# A nanobody against a GreA/GreB family elongation factor

The target, a GreA/GreB family elongation factor from Comamonadaceae: MASLSYAERTLTQLDVARLSRRLPNDKSSPLVDWLDEATVVEATQVPDDLITMNSLFMVEDLQSGETKNIKICYPESADPAHGNISVLSPVGASFLGRRVGETVVWRSPQGKEHSALVKQVLFQPEACGDYAL

The starting binder, a nanobody of 119 residues: EVQLVESGGGVVQPGGSLRLSCAASGSTSGISVMAWYRQAPGKQRELVALIADDGMIESADSVKGRFTISRVNAKDTVYLQMNSLRPEDTALYYCYMSLVRGGRIYRYWGQGTLVTVSS

The two are predicted to dock like this:
């Protein structure tokens, strides 16, 4: 939880604008802790190892060693059973704006601590010239 | 090096169907995502649908329920079944592949296949 505000996050201007419109007013979302402090770049300047909105990336669970694919999405598209994780969730807020090689730690709603290594970005809209996704 | 070759484009009336295919050849071993993009005249290129190695699929809202992406991993071939076509689906459709190999990501584009929907 607290480590989210320590992370150096990079976001596109479009993602900041869209996220700002979707944040809950109660300021309980983990995104509120760091969104205003993120480094903002133009979509054309995004490094290709950065997790942006709608990116698909592979992580390694540091407890089990297993890998899995995650896509960070807006809440209306969330489907956690298939790896589509809402950006407003603890998991989604922990990965957004991070890069390959970073270790990400988050706490589940049940209070358990989880950690994973960002292994690779498999699909990033901006790398494909898709700035409207 | 990977080469992507699209086929299946053509002219069709509104309400019709087409099936696009894209075959990847060359050094295709690795973890990959395959996708279809389209670009209409005067518009930005947009994602139509994607499919990952693990079967994860996403489609643009504008085509959900009408277009279906599928993939044959053993043949490195991706398909786009396009039903209930509309004039606004008229575009050049591109096959795309990202490939992760040796810790690096490589990105490939096809030449495109034209789909025209007109009455």
């Amino acid at each position: 939880m607290a480590s989210l505000s320590y992370a150096e996050r990079t976001l596109t201007q479009l993602d900041v604008a869209r996220l700002s419109r979707r944040l809950p007013n109660d300021k309980s979302s983990p995104l509120v802790d760091w969104l205003d402090e993120a480094t903002v770049v133009e979509a054309t300047q995004v490094p290709d190892d950065l997790i942006t909105m709608n990116s698909l990336f592979m992580v390694e669970d540091l407890q089990s060693g297993e890998t899995k694919n995650i896509k960070i999405c807006y809440p209306e598209s969330a489907d956690p059973a298939h790896g589509n994780i809402s950006v407003l969730s603890p998991v989604g807020a922990s990965f957004l704006g991070r890069r390959v090689g970073e270790t990400v730690v988050w706490r589940s709603p049940q209070g358990k601590e989880h950690s994973a290594l960002v292994k690779q970005v498999l699909f990033q809209p901006e790398a494909c010239g898709d700035y409207a996704l | 090096e990977v080469q992507l070759v699209e086929s299946g484009g053509g002219v069709v009336q509104p309400g019709g169907s087409l099936r696009l295919s894209c075959a990847a050849s060359g050094s295709t071993s690795g973890i990959s995502v395959m996708a279809w993009y389209r670009q209409a005249p005067g518009k930005q290129r947009e994602l139509v649908a994607l499919i990952a190695d693990d079967g994860m699929i996403e489609s643009a809202d504008s085509v959900k329920g009408r277009f279906t992406i599928s993939r044959v991993n053993a043949k490195d071939t991706v398909y786009l079944q396009m039903n209930s076509l509309r004039p606004e689906d008229t575009a050049l459709y591109y096959c795309y592949m990202s490939l992760v190999r040796g810790g690096r990501i490589y990105r490939y584009w096809g030449q495109g296949t034209l789909v025209t929907v007109s009455s």

Residues are numbered sequentially along each chain, without an antibody numbering scheme. The site centered on the target's strands, with Leu56, Asn69 and Lys71 on one side and Gln120 through Phe123 on the other. Helical Ala127 and Cys128 extended it, as did loop residues including Asp48, Gly83, Asp130 and Leu133. The nanobody met this surface with all three CDR loops and part of its framework.

Every structure and binding change described here was a computational prediction, and none was observed in an experiment. Each mutant was built on and compared with the template, meaning the best design up to that point.

## The loops over the target's strands

Computationally, the binder carrying threonine in place of Ser98 bound less favorably than the template. This CDR3 serine had made a hydrogen bond to the backbone of the target's Leu122, whereas the mutant could not be placed on the target with confidence. Threonine keeps the hydroxyl, so its extra methyl may have crowded the strand or turned the hydroxyl away.

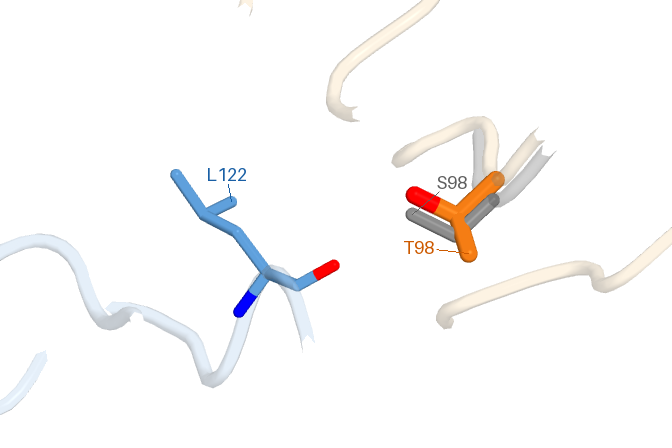
Threonine in place of Ser98 near the target's Leu122, overlaid on the template's pose, with the old side chain gray, the new one orange and target residues blue. In every panel, a dashed line is a polar contact in that particular model; only those that persist from model to model count as bonds in the text.

The modeled complex suggested that glutamate in place of Asp54, in CDR2, loosened binding. The aspartate had rested against the target's Asn69 and hydrogen bonded to it; with glutamate, no reliable pose emerged. The charge was the same, which pointed to the longer reach as the likely difficulty.

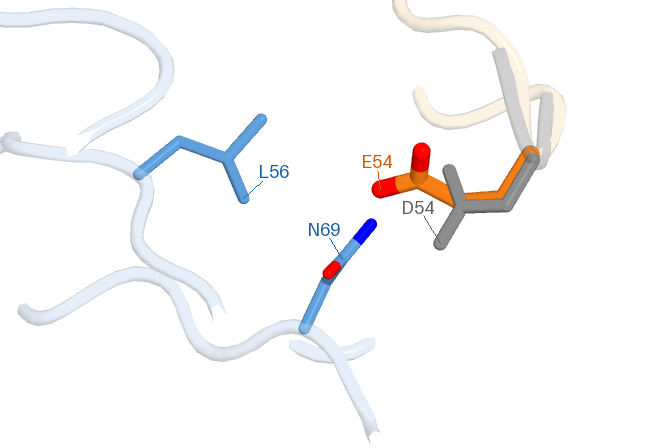
Glutamate in place of Asp54, with the target's Leu56 and Asn69.

The binder with leucine in place of Ile105 was a much weaker predicted hit than the template. The CDR3 isoleucine had lain against the target's Leu122, and the mutant's position on the target was uncertain. These side chains are equal in size, but isoleucine branches at the beta carbon, next to the backbone, and that may have helped hold the loop's shape.

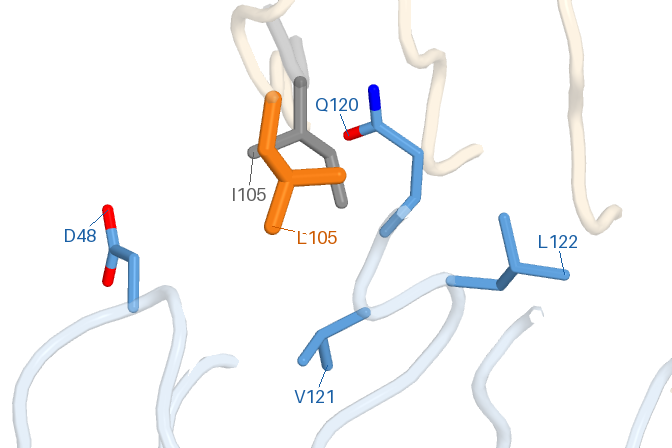
Leucine in place of Ile105, with the target's Asp48, Gln120, Val121 and Leu122.

Isoleucine in place of Val100 greatly weakened predicted binding. The valine, also in CDR3, had packed against the target's Gln120, and the mutant gave no trustworthy complex. Perhaps there was no room for another carbon, though the contacts alone did not explain so large a loss.

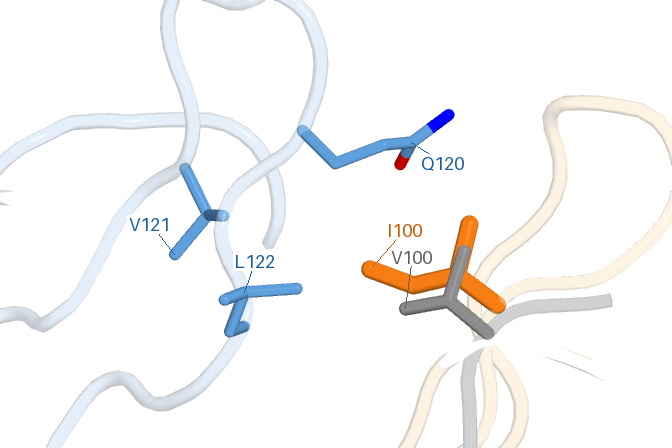
Isoleucine in place of Val100, with the target's Gln120, Val121 and Leu122.

Tryptophan in place of Val33 seemed to hurt modeled binding badly. This CDR1 valine had sat against the target's Leu122 and Phe123, while the mutant found no convincing fit. An indole ring was probably too bulky for a hydrophobic spot that a small side chain already filled.

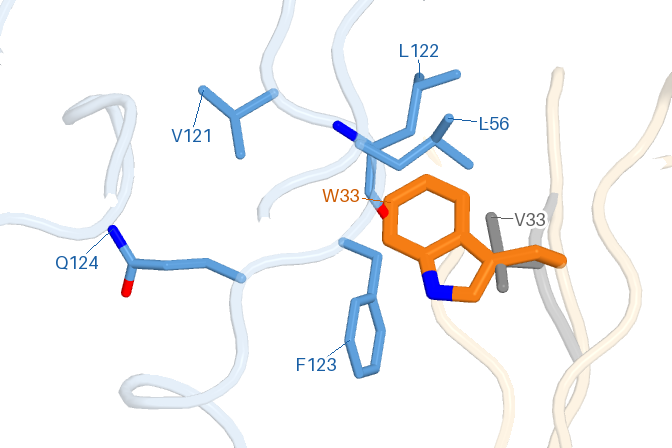
Tryptophan in place of Val33, overlaid on the template's pose, with the target's Leu56 and Val121 through Gln124.

Within CDR3, phenylalanine in place of Ser98 together with leucine in place of Ile105 strongly disfavored predicted binding. Both original residues had engaged the target's Leu122, and the double mutant had no dependable pose. Phenylalanine could not have supplied the serine's hydrogen bond, but the leucine had been very costly alone, so the ring's own effect remained unknown.

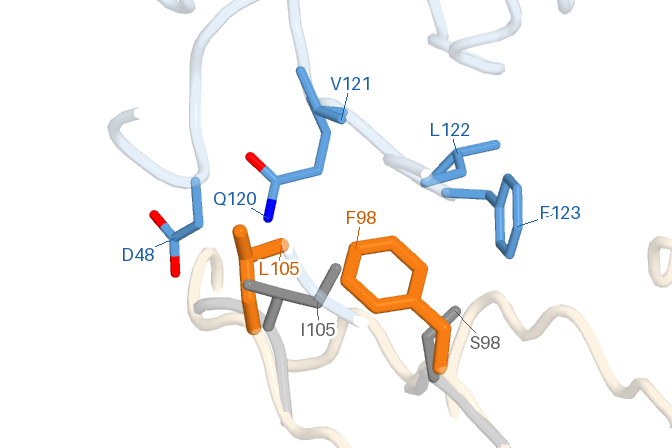
Phenylalanine in place of Ser98 and leucine in place of Ile105, overlaid on the template's pose, with the target's Asp48 and Gln120 through Phe123.

## CDR3 beside the target's Asp48 and helix

In the calculation, the binder carrying histidine in place of Arg107 bound far more favorably than the template. Arginine had formed a salt bridge with the target's Asp48 and packed against Ala127. Histidine kept the Ala127 contact and met Asp48 through a hydrogen bond. The binder's Ile105 also settled against Asp48, while its Arg45 lost a hydrogen bond to the backbone of the target's Cys128. A compact ring may have fitted this corner better than a long, flexible cation. This mutant became the template.

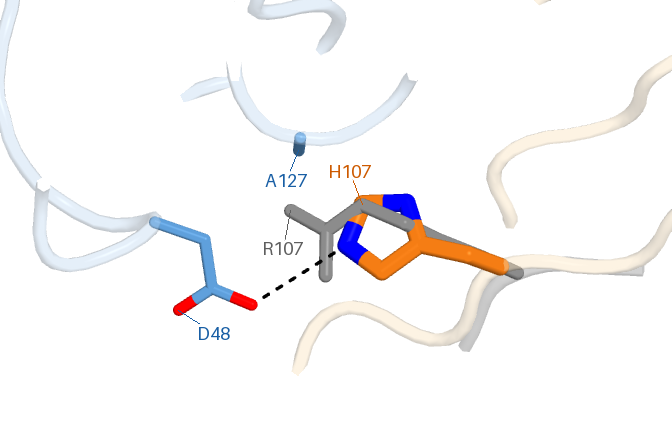
Histidine in place of Arg107, with the target's Asp48 and Ala127.

The model suggested that threonine in place of Tyr96, combined with glutamate in place of His107, loosened binding. The tyrosine had covered the target's Phe123 and Cys128, but threonine made no lasting contact. Glutamate touched the target's Ala127 and Cys128 without keeping the hydrogen bond to Asp48.

The rest of CDR3 changed partners too. The binder's Arg104 gained a salt bridge to the target's Asp48, Ile105 gained a backbone hydrogen bond to it, and Val100 reached the target's Leu122. However, both Ser98 and Ile105 lost their hold on Leu122. The missing ring, or an acid placed near another acid, could have been responsible, and the pair was not carried forward.

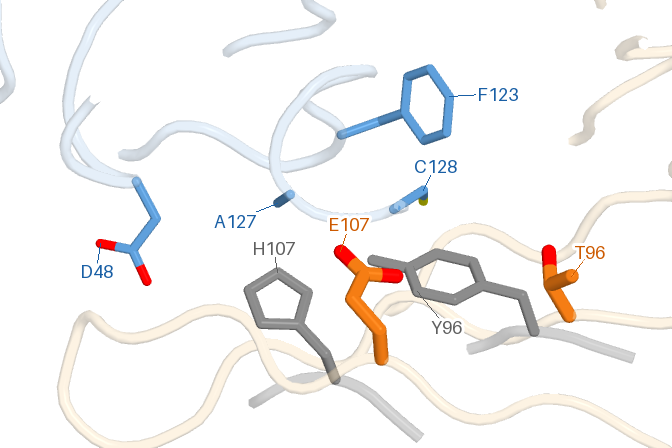
Threonine in place of Tyr96 and glutamate in place of His107, with the target's Asp48, Phe123, Ala127 and Cys128.

## CDR2 around the target's Leu56 and Lys71

The binder with leucine in place of Ala52 and aspartate in place of Gly55 was a stronger predicted hit than the template. Alanine had only grazed the target's Leu56, whereas leucine packed against both Leu56 and Asn69. Glycine had made no persistent contact, and aspartate merely brushed the target's His82. The binder's Met56 gained contact with Asn69 and its Val100 with the target's Leu122, while Asp54 gave up its hydrogen bond to Asn69. Better filling by leucine was a plausible explanation, but neither replacement was tested alone. Both entered the template.

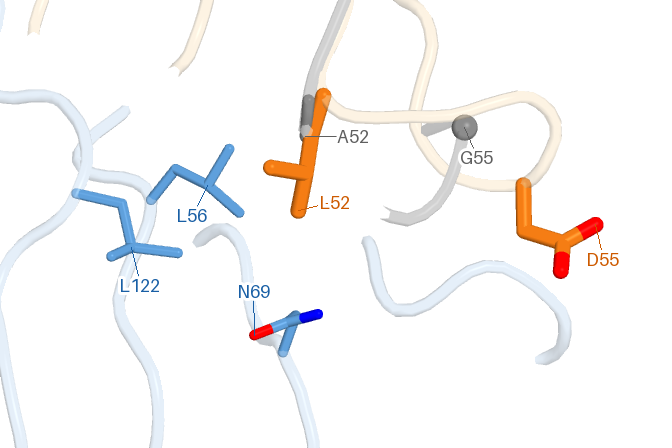
Leucine in place of Ala52 and aspartate in place of Gly55, with the target's Leu56, Asn69 and Leu122.

Serine in place of Glu58 strengthened predicted binding. Glutamate had packed against the target's Lys71 and formed a salt bridge with it; serine kept only the packing. The binder's Leu50 and Met56 now also reached Lys71, and its Val33 reached the target's Leu56. A shorter side chain apparently let its neighbors close in on the lysine, whose long aliphatic stem is a useful packing surface. Exposed salt bridges often contribute little, since both charges are already well solvated. The serine joined the template.

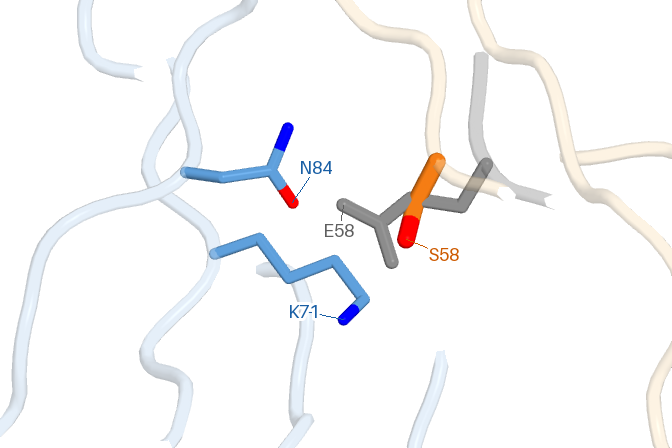
Serine in place of Glu58, with the target's Lys71 and Asn84.

Threonine in place of Ser58 seemed to do essentially nothing to modeled binding. It touched the target's Lys71, as serine had, and added a hydrogen bond to Asn84. Meanwhile the binder's Val33 lost contact with the target's Leu56, and its Leu50 with Lys71. The gain and losses may have canceled, and serine was retained.

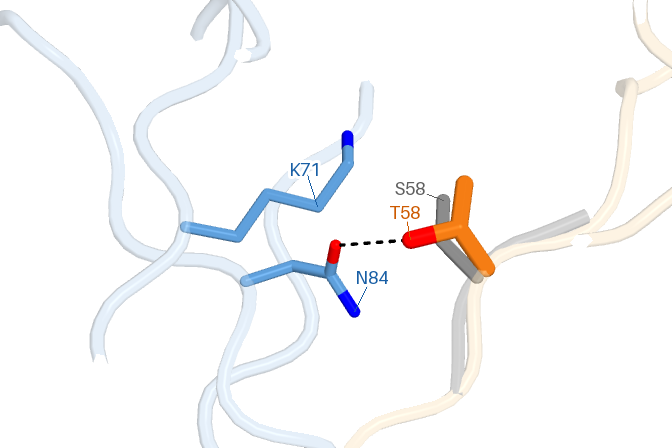
Threonine in place of Ser58, with the target's Lys71 and Asn84.

## CDR3 along the target's Leu122 and Phe123

Glutamine in place of Ser98, within CDR3, strongly disfavored predicted binding. Where serine had bonded to the backbone of the target's Leu122, the mutant yielded no credible pose. Glutamine can donate hydrogen bonds, so polarity alone was evidently insufficient. Every larger residue tried here had been part of a poorer design, consistent with a tight space suited to a small hydroxyl side chain.

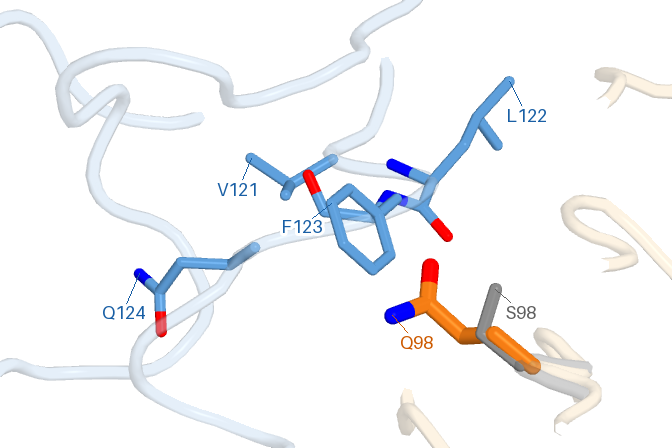
Glutamine in place of Ser98, overlaid on the template's pose, with the target's Val121 through Gln124.

Computationally, the binder carrying phenylalanine in place of Tyr96 bound comparably to the template. Both rings packed against the target's Phe123 and Cys128. The binder's His107 gained contact with Cys128 and a hydrogen bond to the backbone of the target's Ala127, while its Tyr37 lost contact with Cys128. The hydroxyl therefore appeared dispensable as long as the ring remained. The template kept its tyrosine.

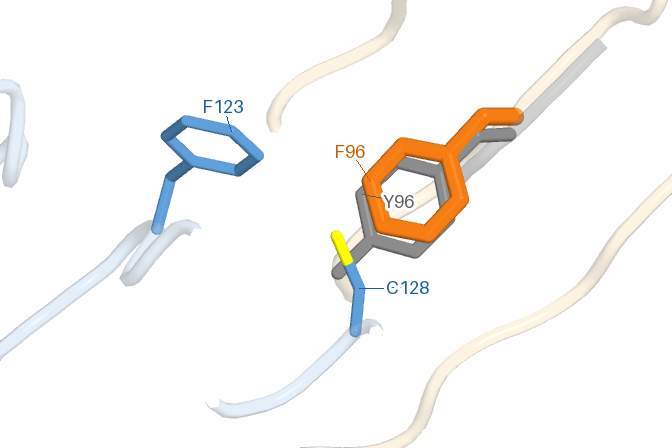
Phenylalanine in place of Tyr96, with the target's Phe123 and Cys128.

## The flanks of the site

The modeled complex suggested that serine in place of Asp55 with phenylalanine in place of Met56 loosened binding. Aspartate had lightly touched the target's Ala81, His82 and Gly83, and serine skimmed only His82. Phenylalanine kept methionine's contacts with the target's Leu56, Asn69, Ile70, Lys71 and Gly83, and added His82. Yet the binder's Leu47 lost the target's Leu133, its Leu50 lost Lys71, and its Ile57 lost a backbone hydrogen bond to Asn84. A rigid ring may have displaced neighbors that flexible methionine accommodated, although the serine could have contributed. Neither was kept.

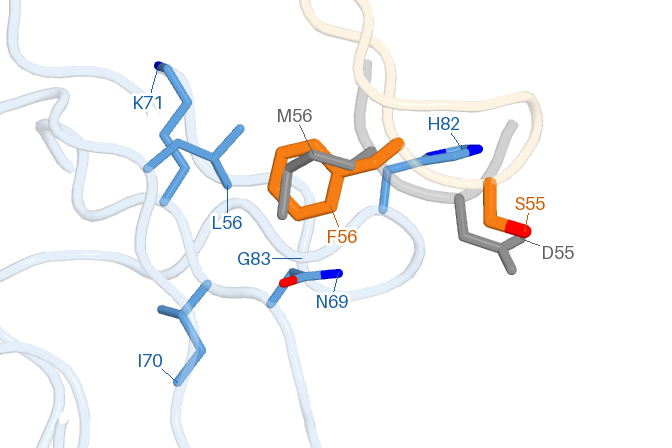
Serine in place of Asp55 and phenylalanine in place of Met56, with the target's Leu56, Asn69, Ile70, Lys71, His82 and Gly83.

The binder with threonine in place of Ile105 was a predicted hit comparable to the template. Isoleucine had by then been resting on the target's Asp48, whereas threonine made only a glancing contact with Val121, so that packing seemed to matter little. Threonine shares the beta branch that leucine lacks, which fitted a role in loop shape, though leucine had been tested on an earlier template. Isoleucine stayed.

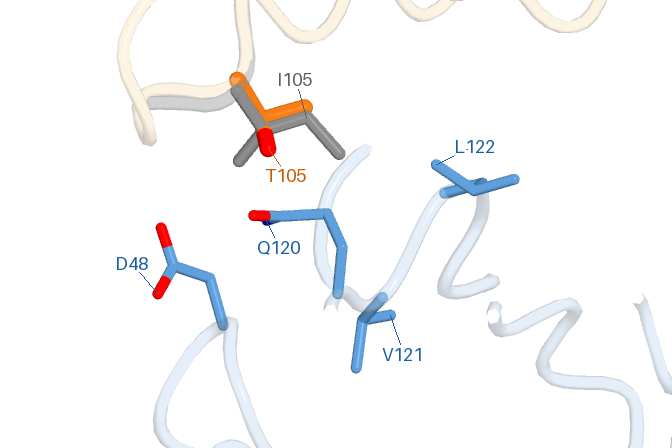
Threonine in place of Ile105, with the target's Asp48, Gln120, Val121 and Leu122.

Isoleucine in place of Leu50 together with valine in place of Leu52 weakened predicted binding. Position 50 kept the target's Phe123 but lost Lys71, and position 52 kept the target's Leu56 but lost Asn69. The binder's Val33 also lost contact with Leu56. Leucine, which branches farther from the backbone, probably spanned these gaps better, but the loss could not be assigned to either replacement. The template was unchanged.

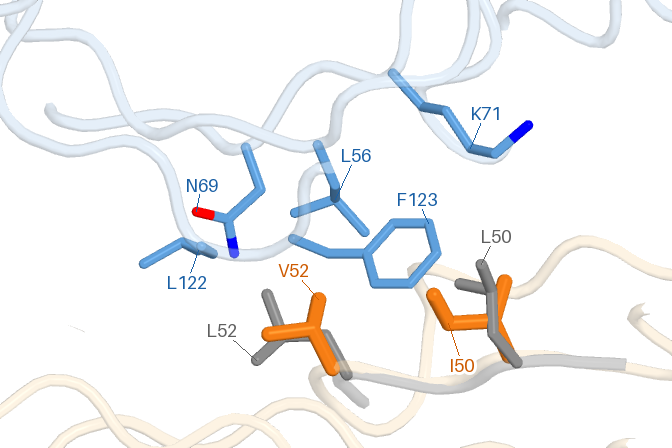
Isoleucine in place of Leu50 and valine in place of Leu52, with the target's Leu56, Asn69, Lys71, Leu122 and Phe123.

## The whole interface

The best design carried leucine in place of Ala52, aspartate in place of Gly55, serine in place of Glu58 and histidine in place of Arg107. It was predicted to bind far better than the starting nanobody, with a confidently modeled interface.

Its sequence: EVQLVESGGGVVQPGGSLRLSCAASGSTSGISVMAWYRQAPGKQRELVALILDDDMISSADSVKGRFTISRVNAKDTVYLQMNSLRPEDTALYYCYMSLVRGGRIYHYWGQGTLVTVSS

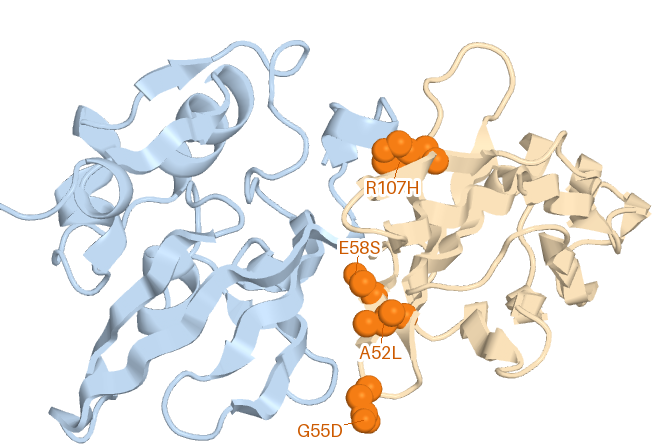
The whole final complex, with the target pale blue, the binder pale orange and the side chains that differ from the start shown as orange spheres.

The predictions favored close packing on the target's strands. At its Gln120, Leu122 and Phe123, that meant small binder side chains: valines at 33 and 100, and a serine at 98 bonded to the Leu122 backbone. Over the target's Phe123 and Cys128, either tyrosine or phenylalanine served at binder position 96, with framework Tyr37 and Trp109 also covering Cys128. Beside the target's Ala127, histidine was preferred to arginine at 107, although its hydrogen bond to Asp48 did not persist in the final model.

Across the target's Leu56, Asn69 and Lys71, the favored designs had leucines at binder positions 50 and 52, methionine at 56, and serine or threonine at 58. The predictions argued against enlarging binder residues 33, 54, 98 or 100, and against leucine at 105. They also gave no reason to preserve the starting salt bridges to the target's Asp48 and Lys71, since replacing either charged partner with a more compact residue improved computed binding.